Side-chain edits in a minibinder against a DUF1013 domain-containing protein

The target is a DUF1013 domain-containing protein from Alphaproteobacteria, and the sequence used here may be just one domain of it.

Target sequence: MNYPYMPKSTALWLIENTALTFEQIADFCGLHELEVKNIADAETYKIQGLNPILNGQLTREDIEKCEADPSARLTLREEIVEAQQKQNKKGVGYTPKLHRQNRLGGILWILKNYPELSDGQIARLMRSTNPTVASIRNKTHKSYSLIQIQSPIVLGLVSESAVHDAVAKATKKK

The site combines the target's N-terminal stretch, around M6 to S9, with the region from G30 to L50 and more distant residues such as Q87 and V154. The binder is a 64-residue miniprotein that presents two helices to this surface.

Starting binder: SMREMIIQYIQVSIKVIKETARKIARLKKSGKDASELEEMLKKDLYNLPNEINFLKMVEEAERQ

Predicted structure:
Amino acid sequence: MNYPYMPKSTALWLIENTALTFEQIADFCGLHELEVKNIADAETYKIQGLNPILNGQLTREDIEKCEADPSARLTLREEIVEAQQKQNKKGVGYTPKLHRQNRLGGILWILKNYPELSDGQIARLMRSTNPTVASIRNKTHKSYSLIQIQSPIVLGLVSESAVHDAVAKATKKK
Amino acid sequence: SMREMIIQYIQVSIKVIKETARKIARLKKSGKDASELEEMLKKDLYNLPNEINFLKMVEEAERQ
Repeated sequence: MNYPYMPKSTALWLIENTALTFEQIADFCGLHELEVKNIADAETYKIQGLNPILNGQLTREDIEKCEADPSARLTLREEIVEAQQKQNKKGVGYTPKLHRQNRLGGILWILKNYPELSDGQIARLMRSTNPTVASIRNKTHKSYSLIQIQSPIVLGLVSESAVHDAVAKATKKK
Repeated sequence: SMREMIIQYIQVSIKVIKETARKIARLKKSGKDASELEEMLKKDLYNLPNEINFLKMVEEAERQ
């Protein structure tokens, strides 16, 4: 069973920002309903809410579906499930090589999911360079075969709103 | 920052784990059922490695 990152912070955001039932929130977050009630009362925990839409863990559409139907259940996005499974299998600490792979993996993820973005836009979003982005797009990067695709939104490297703003500019200008 | 938010979450999670364990001990001394709290404690302990791994991923990403 896979649950969202920071499940209590995710639950807090959902309580404050949606019409989901406590049962729906508890089921998604892997929490007991009593825990959800305690979080809603804001008496026990000094935590910040985490917006799961911005982190790519849920979609607004899935939330709206569940708000309309109390028997419906939220689904954790497949990218998050895959990321958690990879972490559990490796059980590995961080290395300098892993740093570069995370940024390169984020660039590849954007290229796959938002092909309309220019190399310059992606370089700006990912704090990289046009030649690096171009090399990944053309599959000529020295380390291309080592790149593990990862959502940079989940890692906090870029916000979903920043990506969507860039997409809007790219489509509007063309 | 996302790093600071994760650190704060882990600190709170550790406090919750400690408080839950104390509540379990009190219930068992009183001969009362603690099974719901034991399930909550197991879930919190299960999730904690995910948050530590998430922190490492974010720290590595922020160094560049």

Every structure and effect described here comes from computational prediction, with nothing measured.

1. F54->K/K56->W greatly reduces predicted binding relative to the starting design. Binder F54, on the second helix, lies against target Y5, M6 and V154, while K56 has no consistent partner. The variant cannot be placed reliably on the target. Putting a charge into that hydrophobic patch is the likelier cause, though the edits are not tested separately.

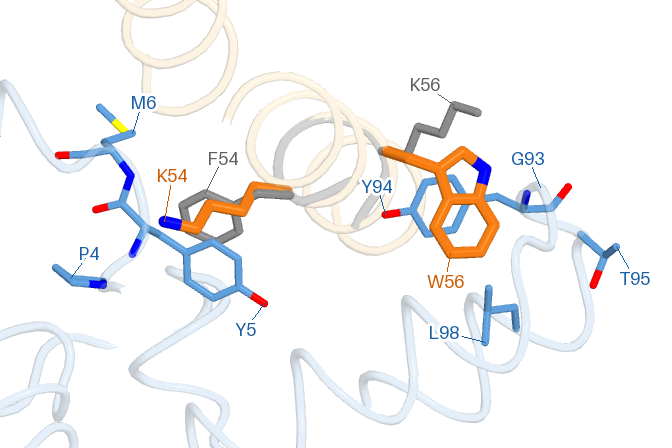
F54->K/K56->W laid onto the earlier pose near target Y5, M6 and Y94, with old side chains gray, new ones orange and target residues blue. The close-ups each come from a single predicted structure, whose polar contacts are dashed; a bond that most other predictions lack is treated as absent in the text.

2. With V12->A, the binder is predicted to bind more weakly. Its V12, on the first helix, rests on target Y45 and I47, and the alanine version has no dependable docked position. A lone methyl group is probably too small to cover these hydrophobic side chains.

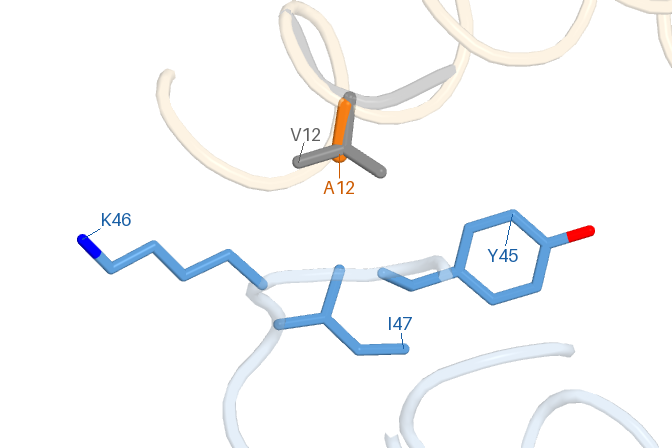
V12->A laid onto the earlier pose, beside target Y45, K46 and I47.

3. M5->R is predicted to be strongly deleterious. Binder M5 fits against target M6, Q48 and L50, and with arginine the binding mode becomes uncertain. Arginine is also long and flexible, but its charged tip is presumably a poor match for this largely nonpolar spot.

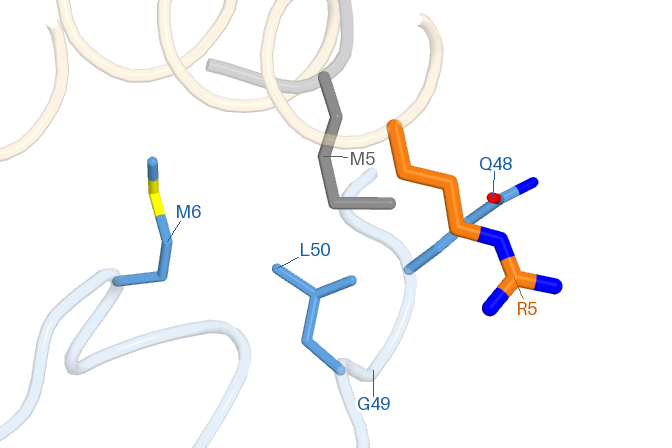
M5->R with target M6, Q48, G49 and L50.

4. For M40->E, predicted binding is sharply reduced. Binder M40 leans on target H32 and E35, whereas the variant yields no trustworthy complex. Glutamate would give up nonpolar packing and bring a negative charge close to target E35, and either could explain the loss.

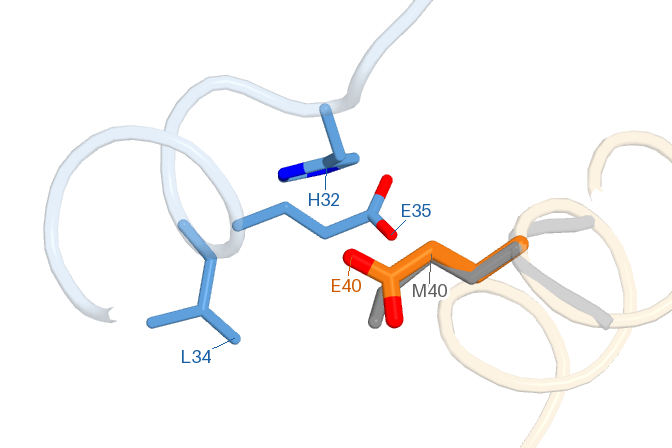
M40->E laid onto the earlier pose, next to target H32, L34 and E35.

5. The E51->V/K56->L variant is predicted to bind more weakly. Binder E51 packs against target M6 and hydrogen-bonds to its backbone, which a valine side chain cannot do. That may matter, but the variant's placement is unreliable, and an effect of leucine at binder position 56 cannot be excluded.

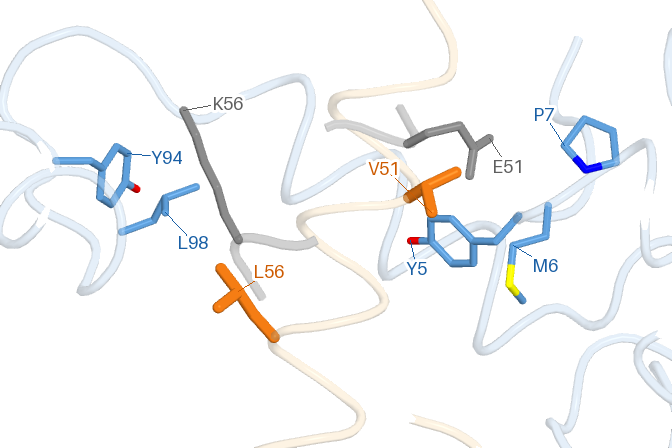
E51->V/K56->L with target Y5, M6, P7, Y94 and L98.

6. Y9->M reduces predicted binding by a wide margin. Binder Y9 runs along target M6, P7, K8 and S9 and hydrogen-bonds to the backbone of K8. No convincing complex emerges with methionine, which lacks both the ring and the hydroxyl, suggesting that a flexible nonpolar chain is not enough here.

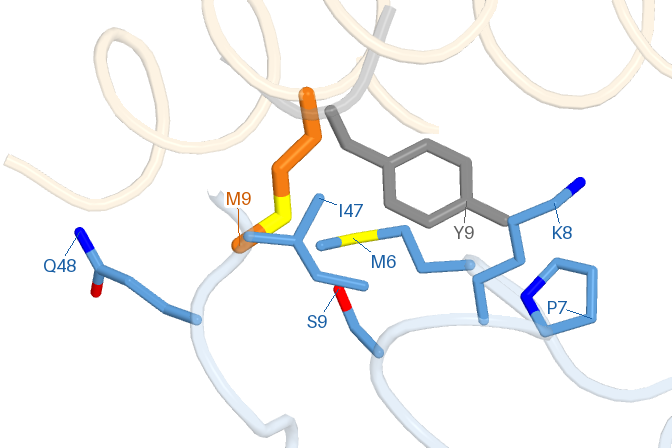
Y9->M laid onto the earlier pose, along target M6 to S9.

7. I6->A/E36->Q greatly improves predicted binding, and this variant replaces the starting design as the best design so far. The local changes are modest: binder A6 only grazes target M6, where isoleucine packed against it, and Q36 brushes target H32 and L34, where glutamate brushed H32. Elsewhere, binder K43 settles onto target L31 and H32, N47 hydrogen-bonds to the backbone of target G30, and binder E51 leaves target M6. The smaller residue may let the helices reseat, or removing a negative charge near target E35 may help. Neither edit can be credited alone.

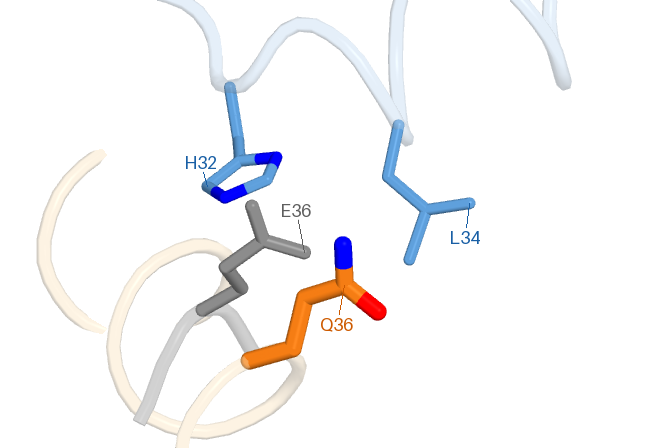
E36->Q beside target H32 and L34.

8. N50->R is predicted to be beneficial and is carried forward with the previous pair. Binder N50 makes only glancing contact with target Y3, Y5, Q84 and N88, and the arginine has no steady partner. Binder A61 gains packing on target L155, while binder Y46 loses a hydrogen bond to the backbone of target M1 and binder N47 loses packing on target P7. These shifts do not clearly explain the gain.

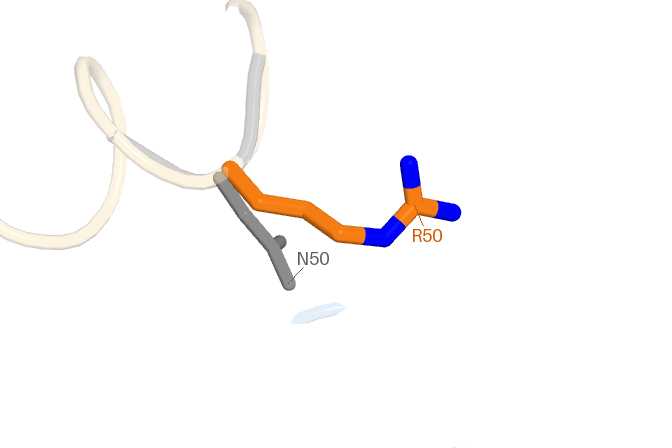
N50->R, with the old binder laid onto the new pose and no target residue close enough to be drawn.

9. Predicted binding is reduced by S13->E. Binder S13 just reaches target K8, and glutamate turns this into a salt bridge. However, binder E51 loses the salt bridge it now makes with the same lysine, so the new pairing seems to displace an existing one. Added contacts from binder Q64 to target H99 and N102 do not compensate.

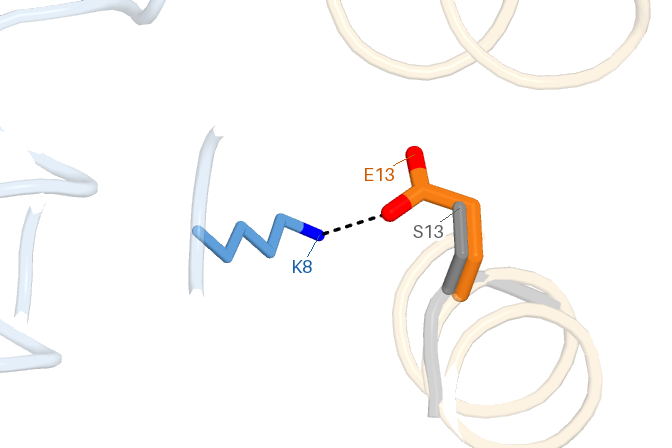
S13->E next to target K8.

10. With M5->I, the design is predicted to bind much more weakly. Binder M5 packs against target M6 and Q48, which isoleucine only skims, and binder A61 comes off target L155. Hydrophobicity alone is apparently insufficient, and methionine's longer, unbranched chain probably supplies the necessary reach.

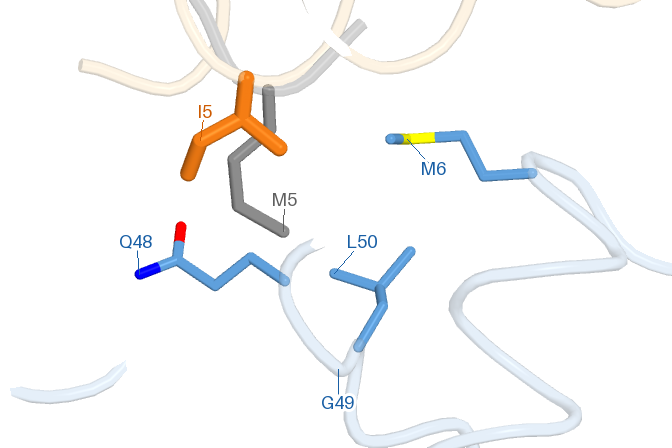
M5->I among target M6, Q48, G49 and L50.

11. M40->I is predicted to be deleterious. Isoleucine touches the same target residues as methionine, H32, L34 and E35, so the local contacts do not explain the result. Elsewhere, binder M5 and E39 gain packing, but the salt bridge from binder E51 to target K8 and the packing of binder A61 on target L155 disappear. The branched side chain may seat the helix slightly differently.

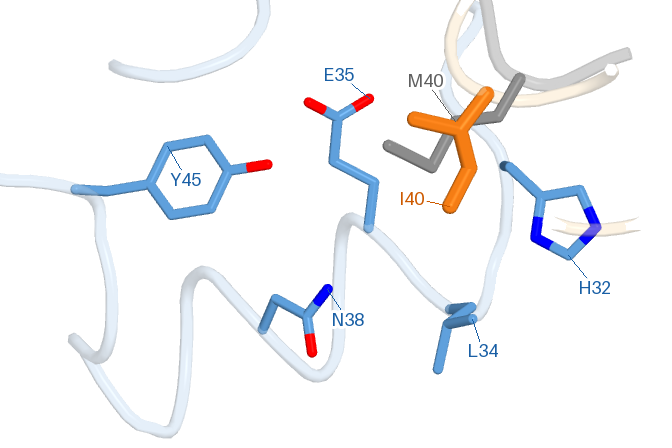
M40->I with target H32, L34, E35, N38 and Y45.

12. L37->M/E60->Y reduces predicted binding. Either residue at binder position 37 makes only light contact with target L34. Binder E60 hydrogen-bonds to the backbone of target Y94 and packs on Y94, L98 and H99, whereas tyrosine lies on Y94, T95, P96 and H99 without that bond. Binder M40, M57 and A61 also lose packing on target L34, Y5 and L155, respectively. The missing hydrogen bond is a plausible contributor, but the edits cannot be separated.

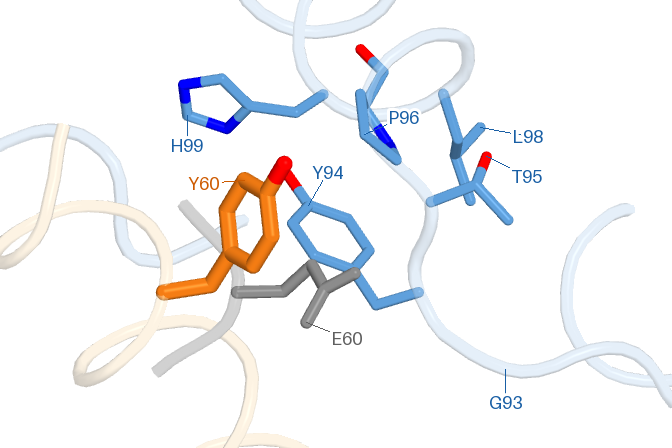
E60->Y against the target stretch from G93 to H99.

13. E39->A is predicted to be neutral and is not kept. Binder E39 hydrogen-bonds to target H32, which alanine hardly reaches. Meanwhile, binder M5 gains contact with target L50, and binder Q64 with target H99 and N102. Either the lost bond is worth little or these gains offset it.

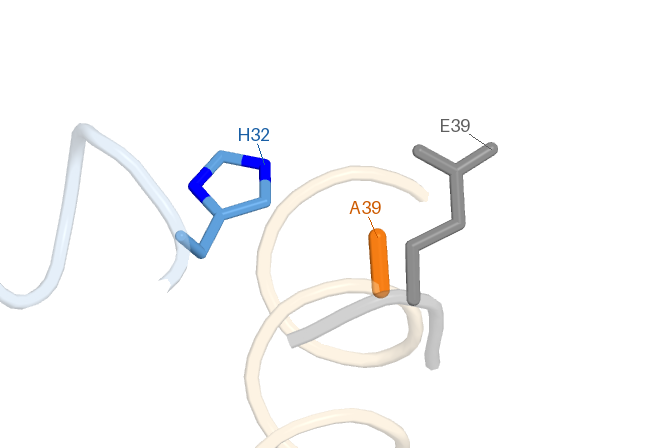
E39->A beside target H32.

14. For V16->R/E60->L, predicted binding is greatly reduced. Binder V16 sits on target Y45, and E60 has its hydrogen bond and packing around target Y94. The variant has no well-defined position on the target. A bulky charge at a hydrophobic contact and the loss of a hydrogen-bonding carboxylate are both reasonable suspects.

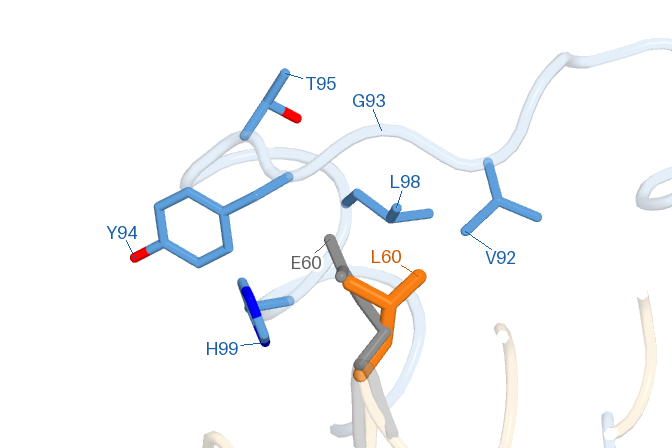
E60->L laid onto the earlier pose, near target Y94, L98 and H99.

15. M40->F/E60->W is predicted to be highly deleterious. Phenylalanine still contacts target H32, L34 and E35, but tryptophan keeps only H99 of glutamate's target partners. Binder K43 leaves target L31 and H32 for a salt bridge with E35, and binder Y46 comes off target Y3. The large rings may disturb the fit of the second helix, though their individual shares are unknown.

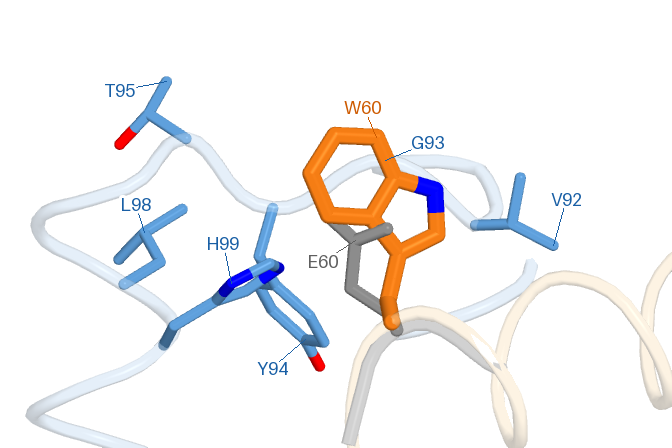
E60->W near target Y94, L98 and H99.

16. Y9->E/V12->Y is predicted to bind more tightly and becomes the best design so far. Binder E9 retains tyrosine's packing on target M6, P7 and K8 and its bond to the K8 backbone, and adds hydrogen bonds to the backbone and side chain of target S9. Binder Y12 covers target Y45 and I47, as valine did, and extends to K8 and I39. Binder M2 and M5 gain packing on target L50, and binder Q8 on target I47, while binder V16 leaves target Y45. The edits may be complementary, with a slimmer polar residue making room for a neighboring ring, but neither is tested alone.

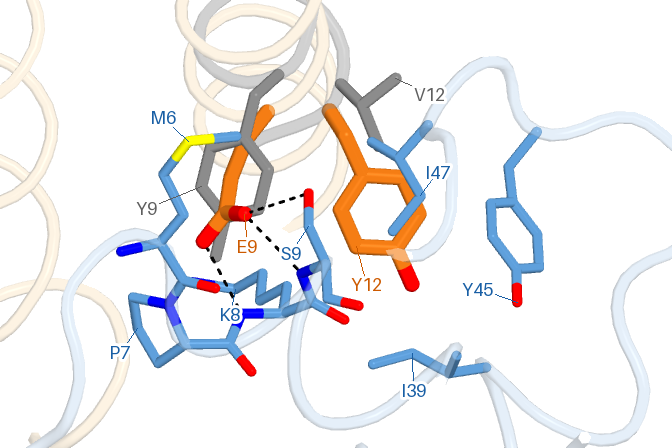
Y9->E/V12->Y with target M6 to S9, I39, Y45 and I47.

17. E9->W reduces predicted binding. Tryptophan still hydrogen-bonds to target S9, and it reaches target L12, I47 and the backbone of Q48. It gives up glutamate's bonds to the K8 and S9 backbone, however, and binder Q8 loses its hydrogen bond to target Q48. Those polar contacts appear to be worth more than the extra packing.

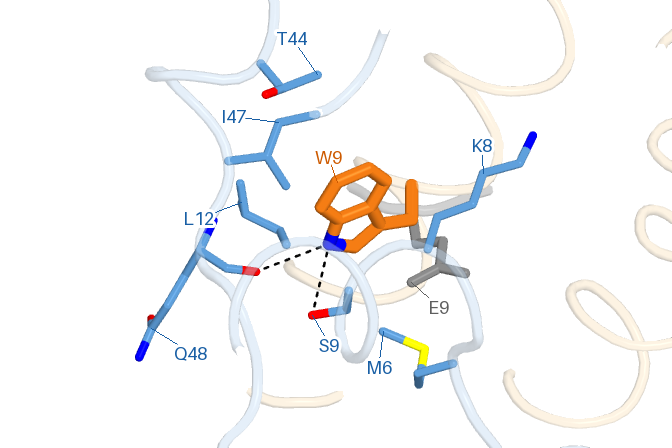
E9->W with target M6, K8, S9, L12, I47 and Q48.

18. The E9->D/E51->L pair is predicted to be deleterious. Aspartate, a carbon shorter than glutamate, keeps contact with target M6 and the hydrogen bond to S9, but loses the backbone bonds and the packing on P7 and K8. Binder L51 trades the salt bridge with target K8 for packing on M6. Binder Y12 also leaves target I39. Both edits loosen the hold on target K8, so either could be responsible.

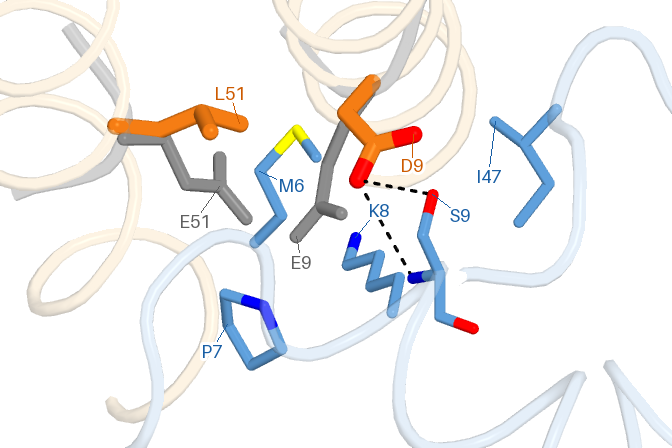
E9->D/E51->L with target M6 to S9 and I47.

19. With M5->H/N47->F, predicted binding is reduced. Binder H5 touches target Q48 and L50, just as methionine does. Binder N47 packs on target P7 and hydrogen-bonds to the G30 backbone, while phenylalanine spreads over target Y3, P7, G30 and L31 without that bond. The cost could come from covering an unpaired backbone group, from histidine's greater polarity, or from both.

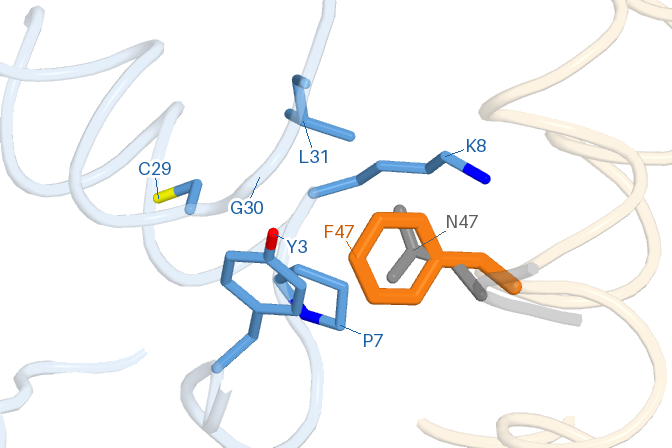
N47->F with target Y3, P7, K8, C29, G30 and L31.

The best design overall is variant 16, which carries I6->A/Y9->E/V12->Y/E36->Q/N50->R. It is predicted to bind much more tightly than the starting design, and its modelled interface is confident.

Final binder: SMREMAIQEIQYSIKVIKETARKIARLKKSGKDASQLEEMLKKDLYNLPREINFLKMVEEAERQ

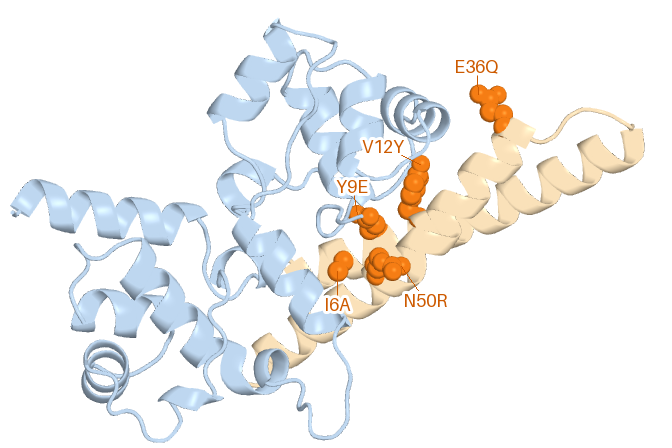
The whole final complex, with the target pale blue, the binder pale orange and side chains that differ from the start shown as orange spheres.

The predictions favor a binder that surrounds the target's M6 to S9 stretch with well-fitted polar and nonpolar groups. On the first helix, that means methionine at position 5 against target Q48 and L50, glutamate at 9 bonding to the K8 and S9 backbone, and, paired with it, tyrosine at 12 covering target I39, Y45 and I47. On the second helix, they favor methionine at 40 against target H32, L34 and E35. With less certainty, since these were only edited in pairs, they favor keeping binder N47 for the target G30 backbone, E51 for target K8, F54 for target Y5, M6 and V154, and E60, although that residue has no steady contact in the final model. Binder A6 with Q36, and also R50, are favored for less obvious reasons.

The predictions argue against charged or branched replacements for binder M5 and M40, a very small residue at 12, methionine or tryptophan at 9, and a glutamate at 13 that competes for target K8. Extra bulk tends to fare poorly where it costs a hydrogen bond to the target's backbone.